# Tuning a nanobody against a SWIM zinc finger protein

Our target is a SWIM zinc finger family protein from an unclassified Endozoicomonas, possibly just one domain of it: MHSLNPDLIDLFRAKTAQRGVDYFRRNKVISLELDDETGILSGQVKGSEGRVYLVDIELNPYPDDPAEDAVSGTCTCPIQFNCKHVCALMLRAEKHFGRGSN

Our starting binder is this nanobody: QVQLQESGGGLVQAGGSLRLSCAASGTISIFSPMGWYRQAPGKERELVASILIGGFTYYADSVKGRFTISRDNAKNTVYLQMNSLKPEDTAVYYCAVYRGSIGGRRPPEYYWGQGTQVTVSS

At the site, the nanobody's CDR1 sets Phe31 among the target's Leu8, Leu41, Leu59, Val71, Met90 and Ala93. CDR2 lies along the target's Leu59 to Tyr62, while CDR3 reaches its Asp7, Asp10 to Arg13, and Asp69. We number residues sequentially along each chain, without an antibody numbering scheme.

Every structure and outcome here is a computer prediction, and no binding has been measured. Each variant makes one or two swaps in the parent, the best nanobody up to that point, and is compared with it.

## 1. Arg105Tyr

We begin in CDR3. Arg105 hydrogen-bonds to the backbone of the target's Leu11 and rests against Phe12 and Arg13, bringing two positive charges close together.

The swap is predicted to improve binding, and this variant becomes the parent. Tyr105 lies against the target's Leu11, Phe12 and Arg13 and hydrogen-bonds to the backbone of Asp10 and Phe12. A neutral ring probably relieves the repulsion while still covering this loop.

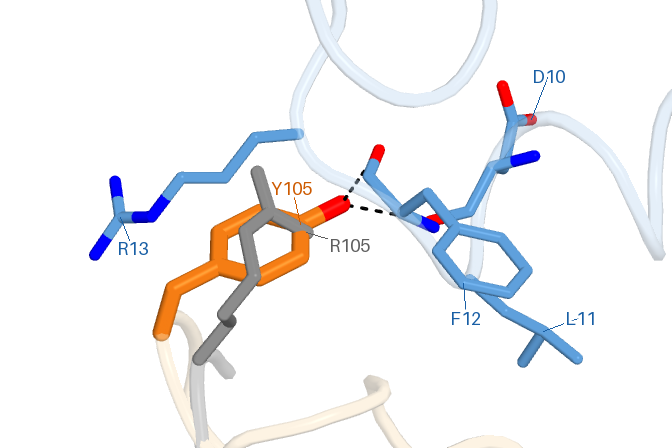
Arg105Tyr beside the target's Asp10 to Arg13, with the old side chain in gray, the new one in orange and target residues in blue. Each close-up shows one of several predicted models, with close polar atoms joined by dashes; the text goes by what most predictions agree on, which may be fewer bonds.

## 2. Ser29Pro/Gly103Pro

Ser29 in CDR1 touches the target's Leu8 and hydrogen-bonds to both Asp7 and Glu94. Gly103 in CDR3 bonds through its backbone to the target's Asp69.

Predicted affinity falls sharply, so we keep the parent. No reliable binding arrangement emerges. Proline stiffens a loop and has neither a backbone NH nor a hydroxyl, so either swap could disrupt these bonds.

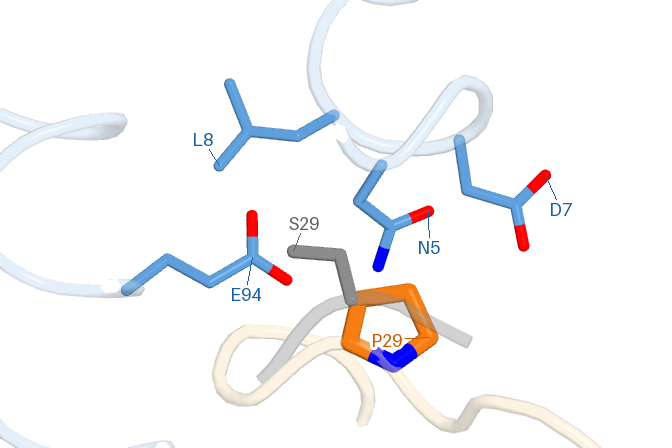
Ser29Pro with the target's Asn5, Asp7, Leu8 and Glu94.

## 3. Gly100Trp/Tyr105Leu

Both swaps are in CDR3. Gly100 only grazes the target's Leu11, while Tyr105 covers Leu11 to Arg13 and bonds to the backbone there.

The modelled interface deteriorates, and neither swap is kept. Trp100 reaches the target's Ala70 and Val71. Leu105 still touches Phe12 and Arg13 but loses the hydrogen bonds. That loss may be the cost, or tryptophan may crowd the loop.

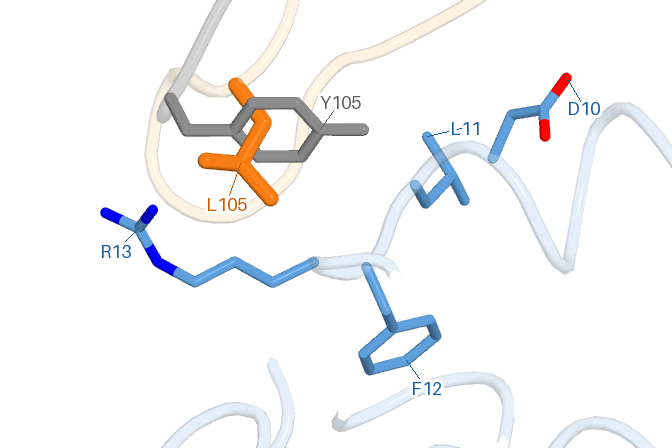
Tyr105Leu with the target's Asp10, Leu11, Phe12 and Arg13.

## 4. Leu52Asn/Arg106Leu

Leu52 in CDR2 leans on the target's Leu59 and Pro61. Arg106 in CDR3 hydrogen-bonds to the backbone of the target's Asp10.

This pair is predicted to impair binding severely and is dropped. The complex is too uncertain to show contacts. Asparagine is a polar substitute on a nonpolar surface, and leucine's side chain cannot hydrogen-bond, so both are plausible causes.

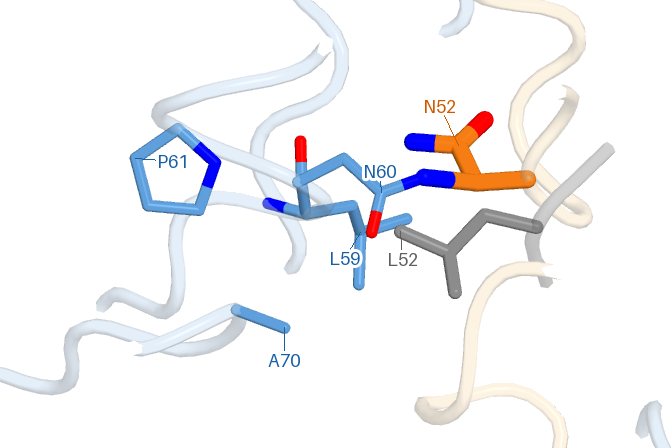
Leu52Asn with the target's Leu59, Asn60, Pro61 and Ala70.

## 5. Ile53Phe/Gly103Arg

Ile53 in CDR2 contacts the target's Leu59 and Phe97. Gly103 supplies the backbone bond to the target's Asp69.

We see a large fall in predicted affinity, and the parent stands. The nanobody has no trustworthy placement. Arginine may not suit a turn built around glycine, but this variant alone cannot separate the two swaps.

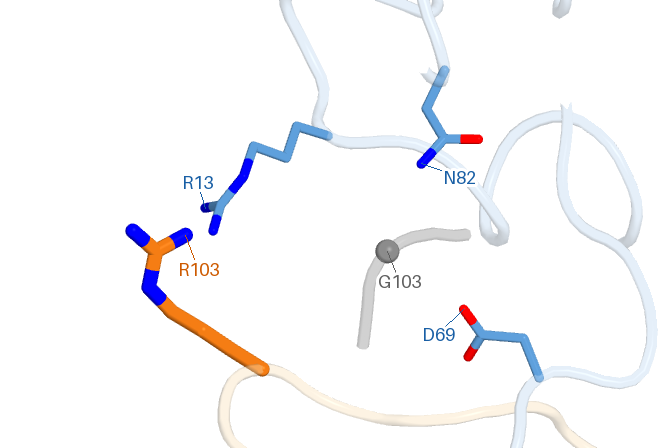
Gly103Arg, overlaid on the earlier design's pose, with the target's Arg13, Asp69 and Asn82.

## 6. Ile28Leu/Ile53Arg

Ile28 in CDR1 brushes the target's Asn5, Asp7 and Glu94. Ile53 sits against the target's hydrophobic Leu59 and Phe97.

The modelled interface deteriorates badly, so both swaps are discarded. The nanobody shifts, neither new residue holds a stable contact, and Ser29 loses its bond to the target's Glu94. Placing a charge against leucine and phenylalanine is the likelier problem.

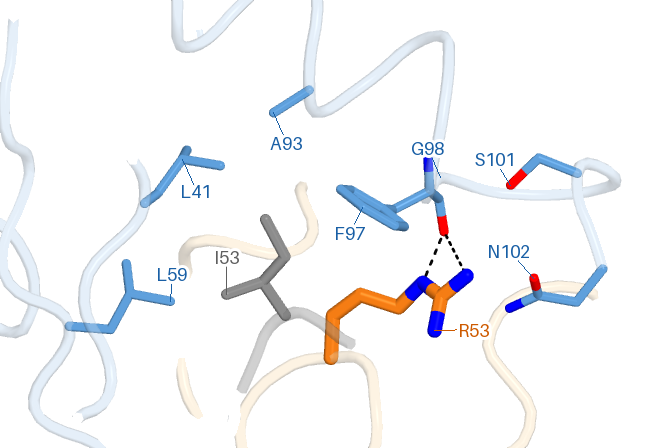
Ile53Arg with nearby target residues including Leu41, Leu59, Ala93 and Phe97.

## 7. Pro33Ile/Tyr105Arg

Pro33 in CDR1 touches the target's Ala70. Tyr105, which bonds to the backbone of the target's Asp10 and Phe12, returns to arginine.

Predicted affinity drops steeply, and we stay with the parent. No dependable complex is found. Arginine would restore the repulsion with the target's Arg13, but the starting nanobody docked despite that, so losing proline's constraint on CDR1 may also matter.

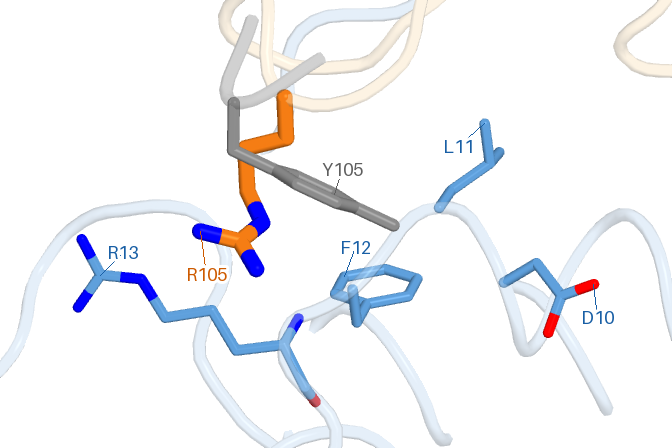
Tyr105Arg with the target's Asp10 to Arg13.

## 8. Ile28Leu/Tyr58Arg

Ile28 again has only glancing contact with the target's Asn5, Asp7 and Glu94. Tyr58 in CDR2 lies against the target's Pro61 and Tyr62.

Together the swaps are predicted to impair binding, and we leave them behind. Leu28 gains a backbone bond to the target's Asn5. Arg58 keeps Tyr62 and forms a salt bridge with Asp64, but loses Pro61. An exposed salt bridge may not repay the lost ring contact. The milder decline also points toward Arg53 as the main trouble in variant 6.

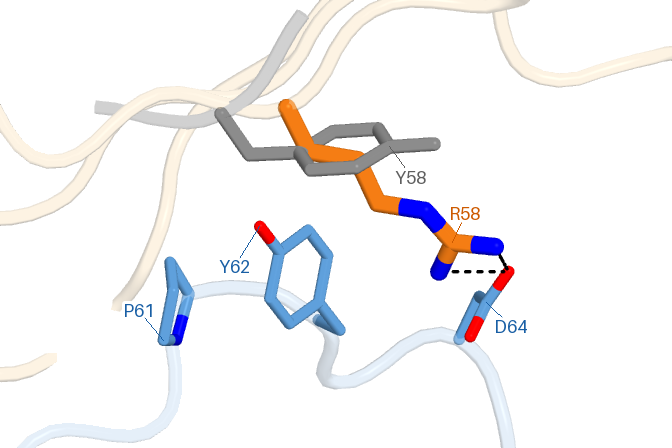
Tyr58Arg with the target's Pro61, Tyr62 and Asp64.

## 9. Phe56Val

Phe56 in CDR2 covers the target's Asp36, Gly39, Leu59 and Pro61.

Predicted affinity is essentially unchanged, and the parent keeps its phenylalanine. Val56 reaches the same target residues, which suggests that a smaller hydrophobic side chain can suffice in this background.

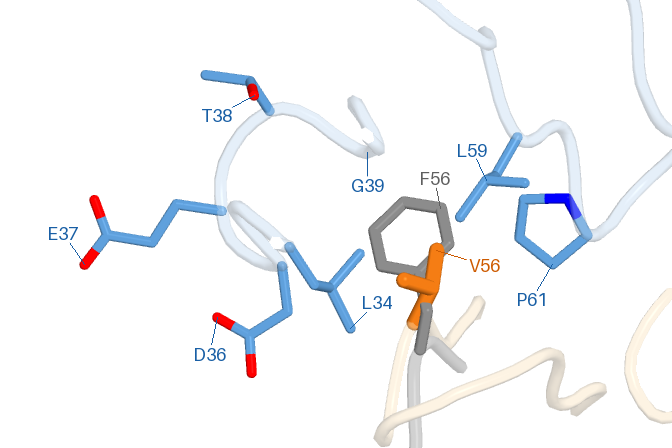
Phe56Val with target residues including Asp36, Gly39, Leu59 and Pro61.

## 10. Ile53Phe/Ile102Met

Ile53 touches the target's Leu59 and Phe97. Ile102 in CDR3 nestles among the target's Leu11, Phe12, Val71, Asn82 and Met90, with a backbone-to-backbone bond to Leu11.

The modelled interface improves, and both swaps enter the parent. Phe53 has the same partners as before. Met102 keeps its predecessor's contacts and adds the target's Ser72. Flexible methionine may fit this pocket better, or the ring may cover more hydrophobic surface, and we cannot divide the credit. Since Phe53 is accommodated here, Arg103 becomes the stronger suspect in variant 5.

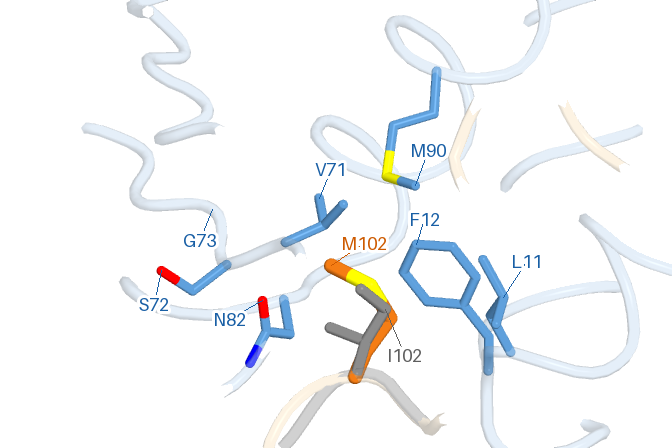
Ile102Met with target residues including Leu11, Phe12, Val71, Ser72 and Met90.

## 11. Ser29Asn/Thr57Leu

Ser29 touches the target's Leu8 and bonds to Asp7 and Glu94. Thr57 in CDR2 just skims the target's Pro61.

The change is predicted to impair binding greatly and is set aside. The nanobody moves, with Asn29 now bonding to the target's Glu58 and Leu57 finding no lasting partner. Ser32 also loses its bond to the target's Asp7. Asparagine may be too large for serine's niche, though Leu57 could contribute.

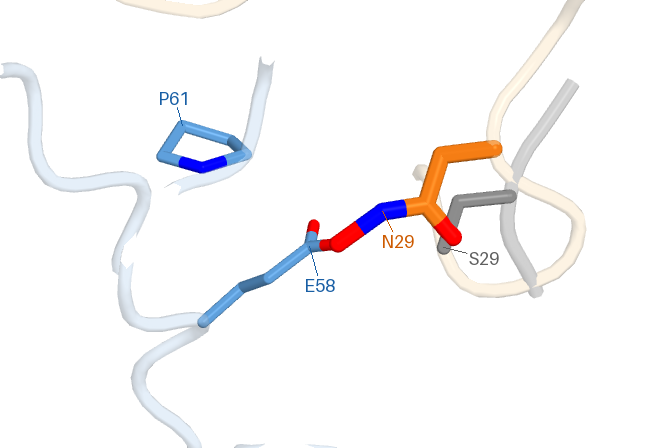
Ser29Asn, with the old binder overlaid on the variant's pose, beside the target's Glu58 and Pro61.

## 12. Phe56Val/Gly100Leu

In this parent, Phe56 reaches the target's Leu34 as well as Asp36, Gly39, Leu59 and Pro61. Gly100 makes only slight contact with the target's Leu11.

Down goes predicted affinity, by a wide margin, and the parent is retained. Leu100 presses against the target's Asp7, Leu8 and Leu11, while Ser29 loses its backbone bond to Asp7 and Val56 keeps only faint contacts. Valine was neutral in the earlier parent, so bulk at position 100 is the likelier cause, consistent with the Trp100 variant.

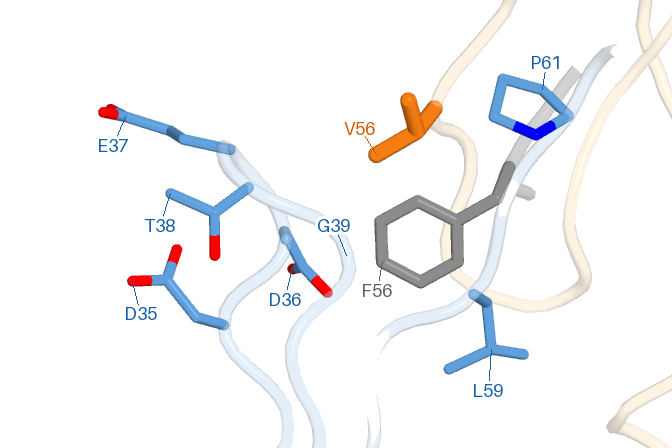
Phe56Val with the target's Asp35 to Gly39, Leu59 and Pro61.

## 13. Phe31Leu/Gly54His

Phe31 fills the hydrophobic pocket lined by the target's Leu8, Leu41, Leu59, Val71, Met90 and Ala93. Gly54 in CDR2 lightly brushes the target's Leu34, Asp36 and Asn102.

The modelled interface deteriorates drastically, and we keep neither swap. The docking is too uncertain to interpret. Leucine may underfill the pocket, or histidine may strain the CDR2 turn.

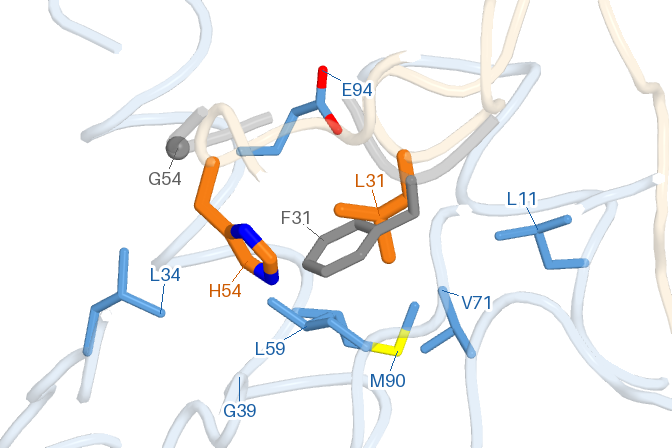
Phe31Leu/Gly54His, overlaid on the earlier design's pose, with target residues including Leu34, Leu59, Val71 and Met90.

## 14. Phe31Tyr/Arg99Lys

Phe31 occupies that same pocket, and Arg99 in CDR3 forms salt bridges with the target's Asp7 and Asp10.

Conservative as they look, these swaps are predicted to impair binding heavily, so the parent remains. No credible complex results. Tyrosine would bring a hydroxyl into a nonpolar pocket, while lysine lacks arginine's broad bonding group. Either could be responsible.

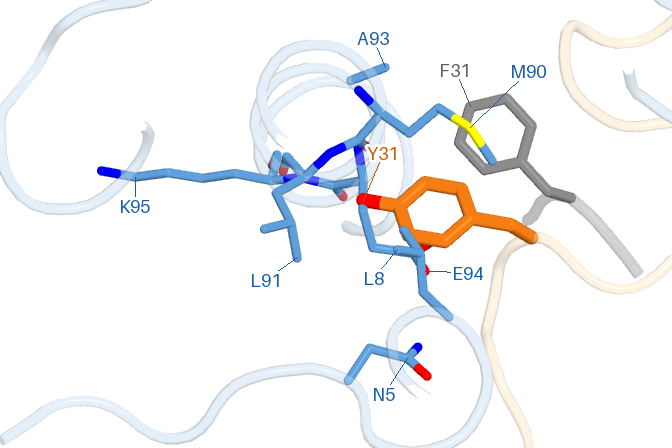
Phe31Tyr, overlaid on the earlier design's pose, with target residues including Leu8, Met90, Ala93 and Glu94.

## 15. Phe56Ser/Tyr105Arg

Phe56 spans the target's surface from Leu34 to Pro61. Tyr105 touches the target's Phe12 and Arg13 and bonds to the backbone of Asp10 and Phe12.

Predicted affinity plunges, and both swaps are rejected. The nanobody's position is unresolved. Serine probably gives up hydrophobic coverage that valine could supply, and arginine would again put a positive charge beside the target's Arg13.

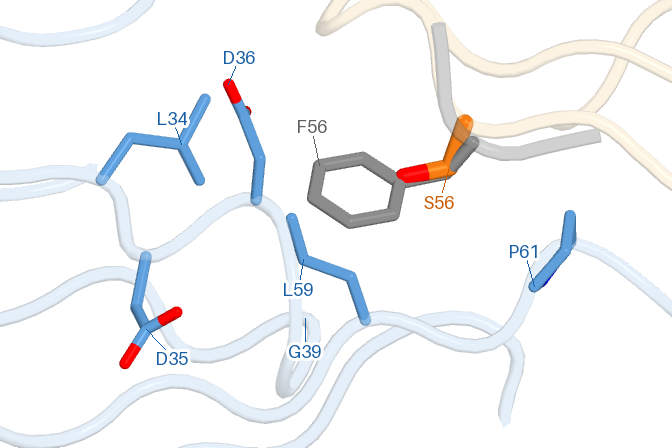
Phe56Ser, overlaid on the earlier design's pose, with target residues including Leu34, Asp36, Leu59 and Pro61.

## 16. Gly55Ile/Tyr110His

Gly55 in CDR2 has no consistent contact with the target. Tyr110 in CDR3 only grazes the target's Pro63 and Asp64.

With this pair the modelled interface improves, and both swaps are kept. His110 hydrogen-bonds to the target's Asp64, and Ile55 brushes Leu34 and Asp36. Nearby, Phe53 gains contact with the target's Leu34 and Leu41. The new bond, a better-seated CDR2, or both may explain the gain.

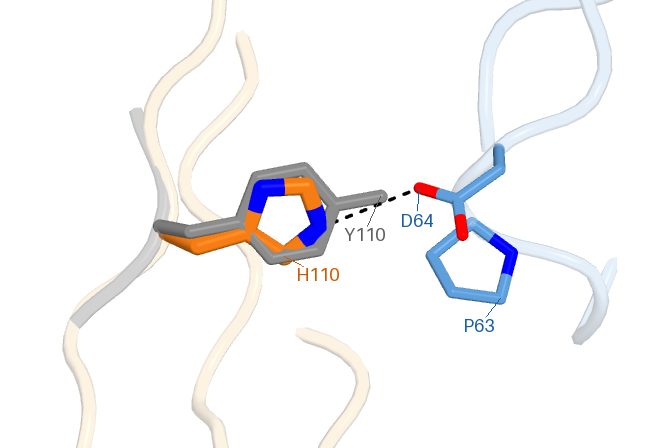
Tyr110His with the target's Pro63 and Asp64.

## What this target wants

Variant 16 is the best overall, carrying Ile53Phe/Gly55Ile/Ile102Met/Arg105Tyr/Tyr110His. Its interface is confidently modelled, and its predicted binding is far better than the starting nanobody's.

The final sequence: QVQLQESGGGLVQAGGSLRLSCAASGTISIFSPMGWYRQAPGKERELVASILFGIFTYYADSVKGRFTISRDNAKNTVYLQMNSLKPEDTAVYYCAVYRGSMGGYRPPEHYWGQGTQVTVSS

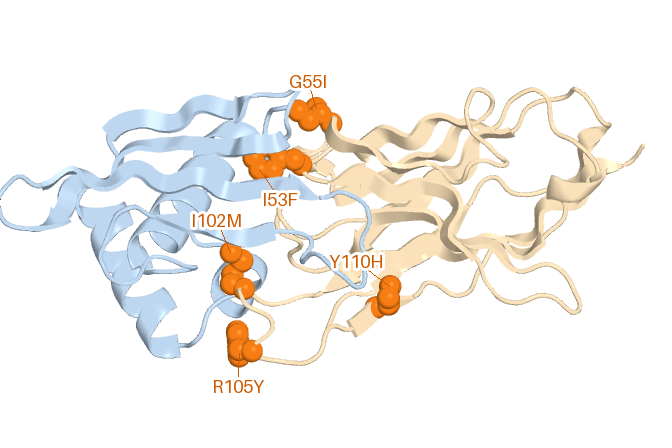
The whole final complex, with the target in pale blue, the binder in pale orange and side chains that differ from the start as orange spheres.

The predictions favor a hydrophobic center. The binder's Phe31 fills the pocket around the target's Leu59, Val71 and Met90, with Leu52 and Phe53 alongside and Met102 against the target's Leu11 and Phe12. Binder position 56 seems to need a hydrophobic side chain, and position 58 a ring against the target's Pro61 and Tyr62.

Around that center, the predictions favor well-fitted polar partners: the binder's Ser29 for the target's Asp7 and Glu94, Arg99 for Asp7, and His110 for Asp64. The clearest single gain in predicted binding is neutral tyrosine at binder position 105, beside the target's Arg13.

They disfavor arginine there and, more tentatively because those swaps came in pairs, polar or charged groups at binder positions 31, 52, 53 and 56, a smaller side chain at 31, and replacements for Ser29, Gly100 or Gly103.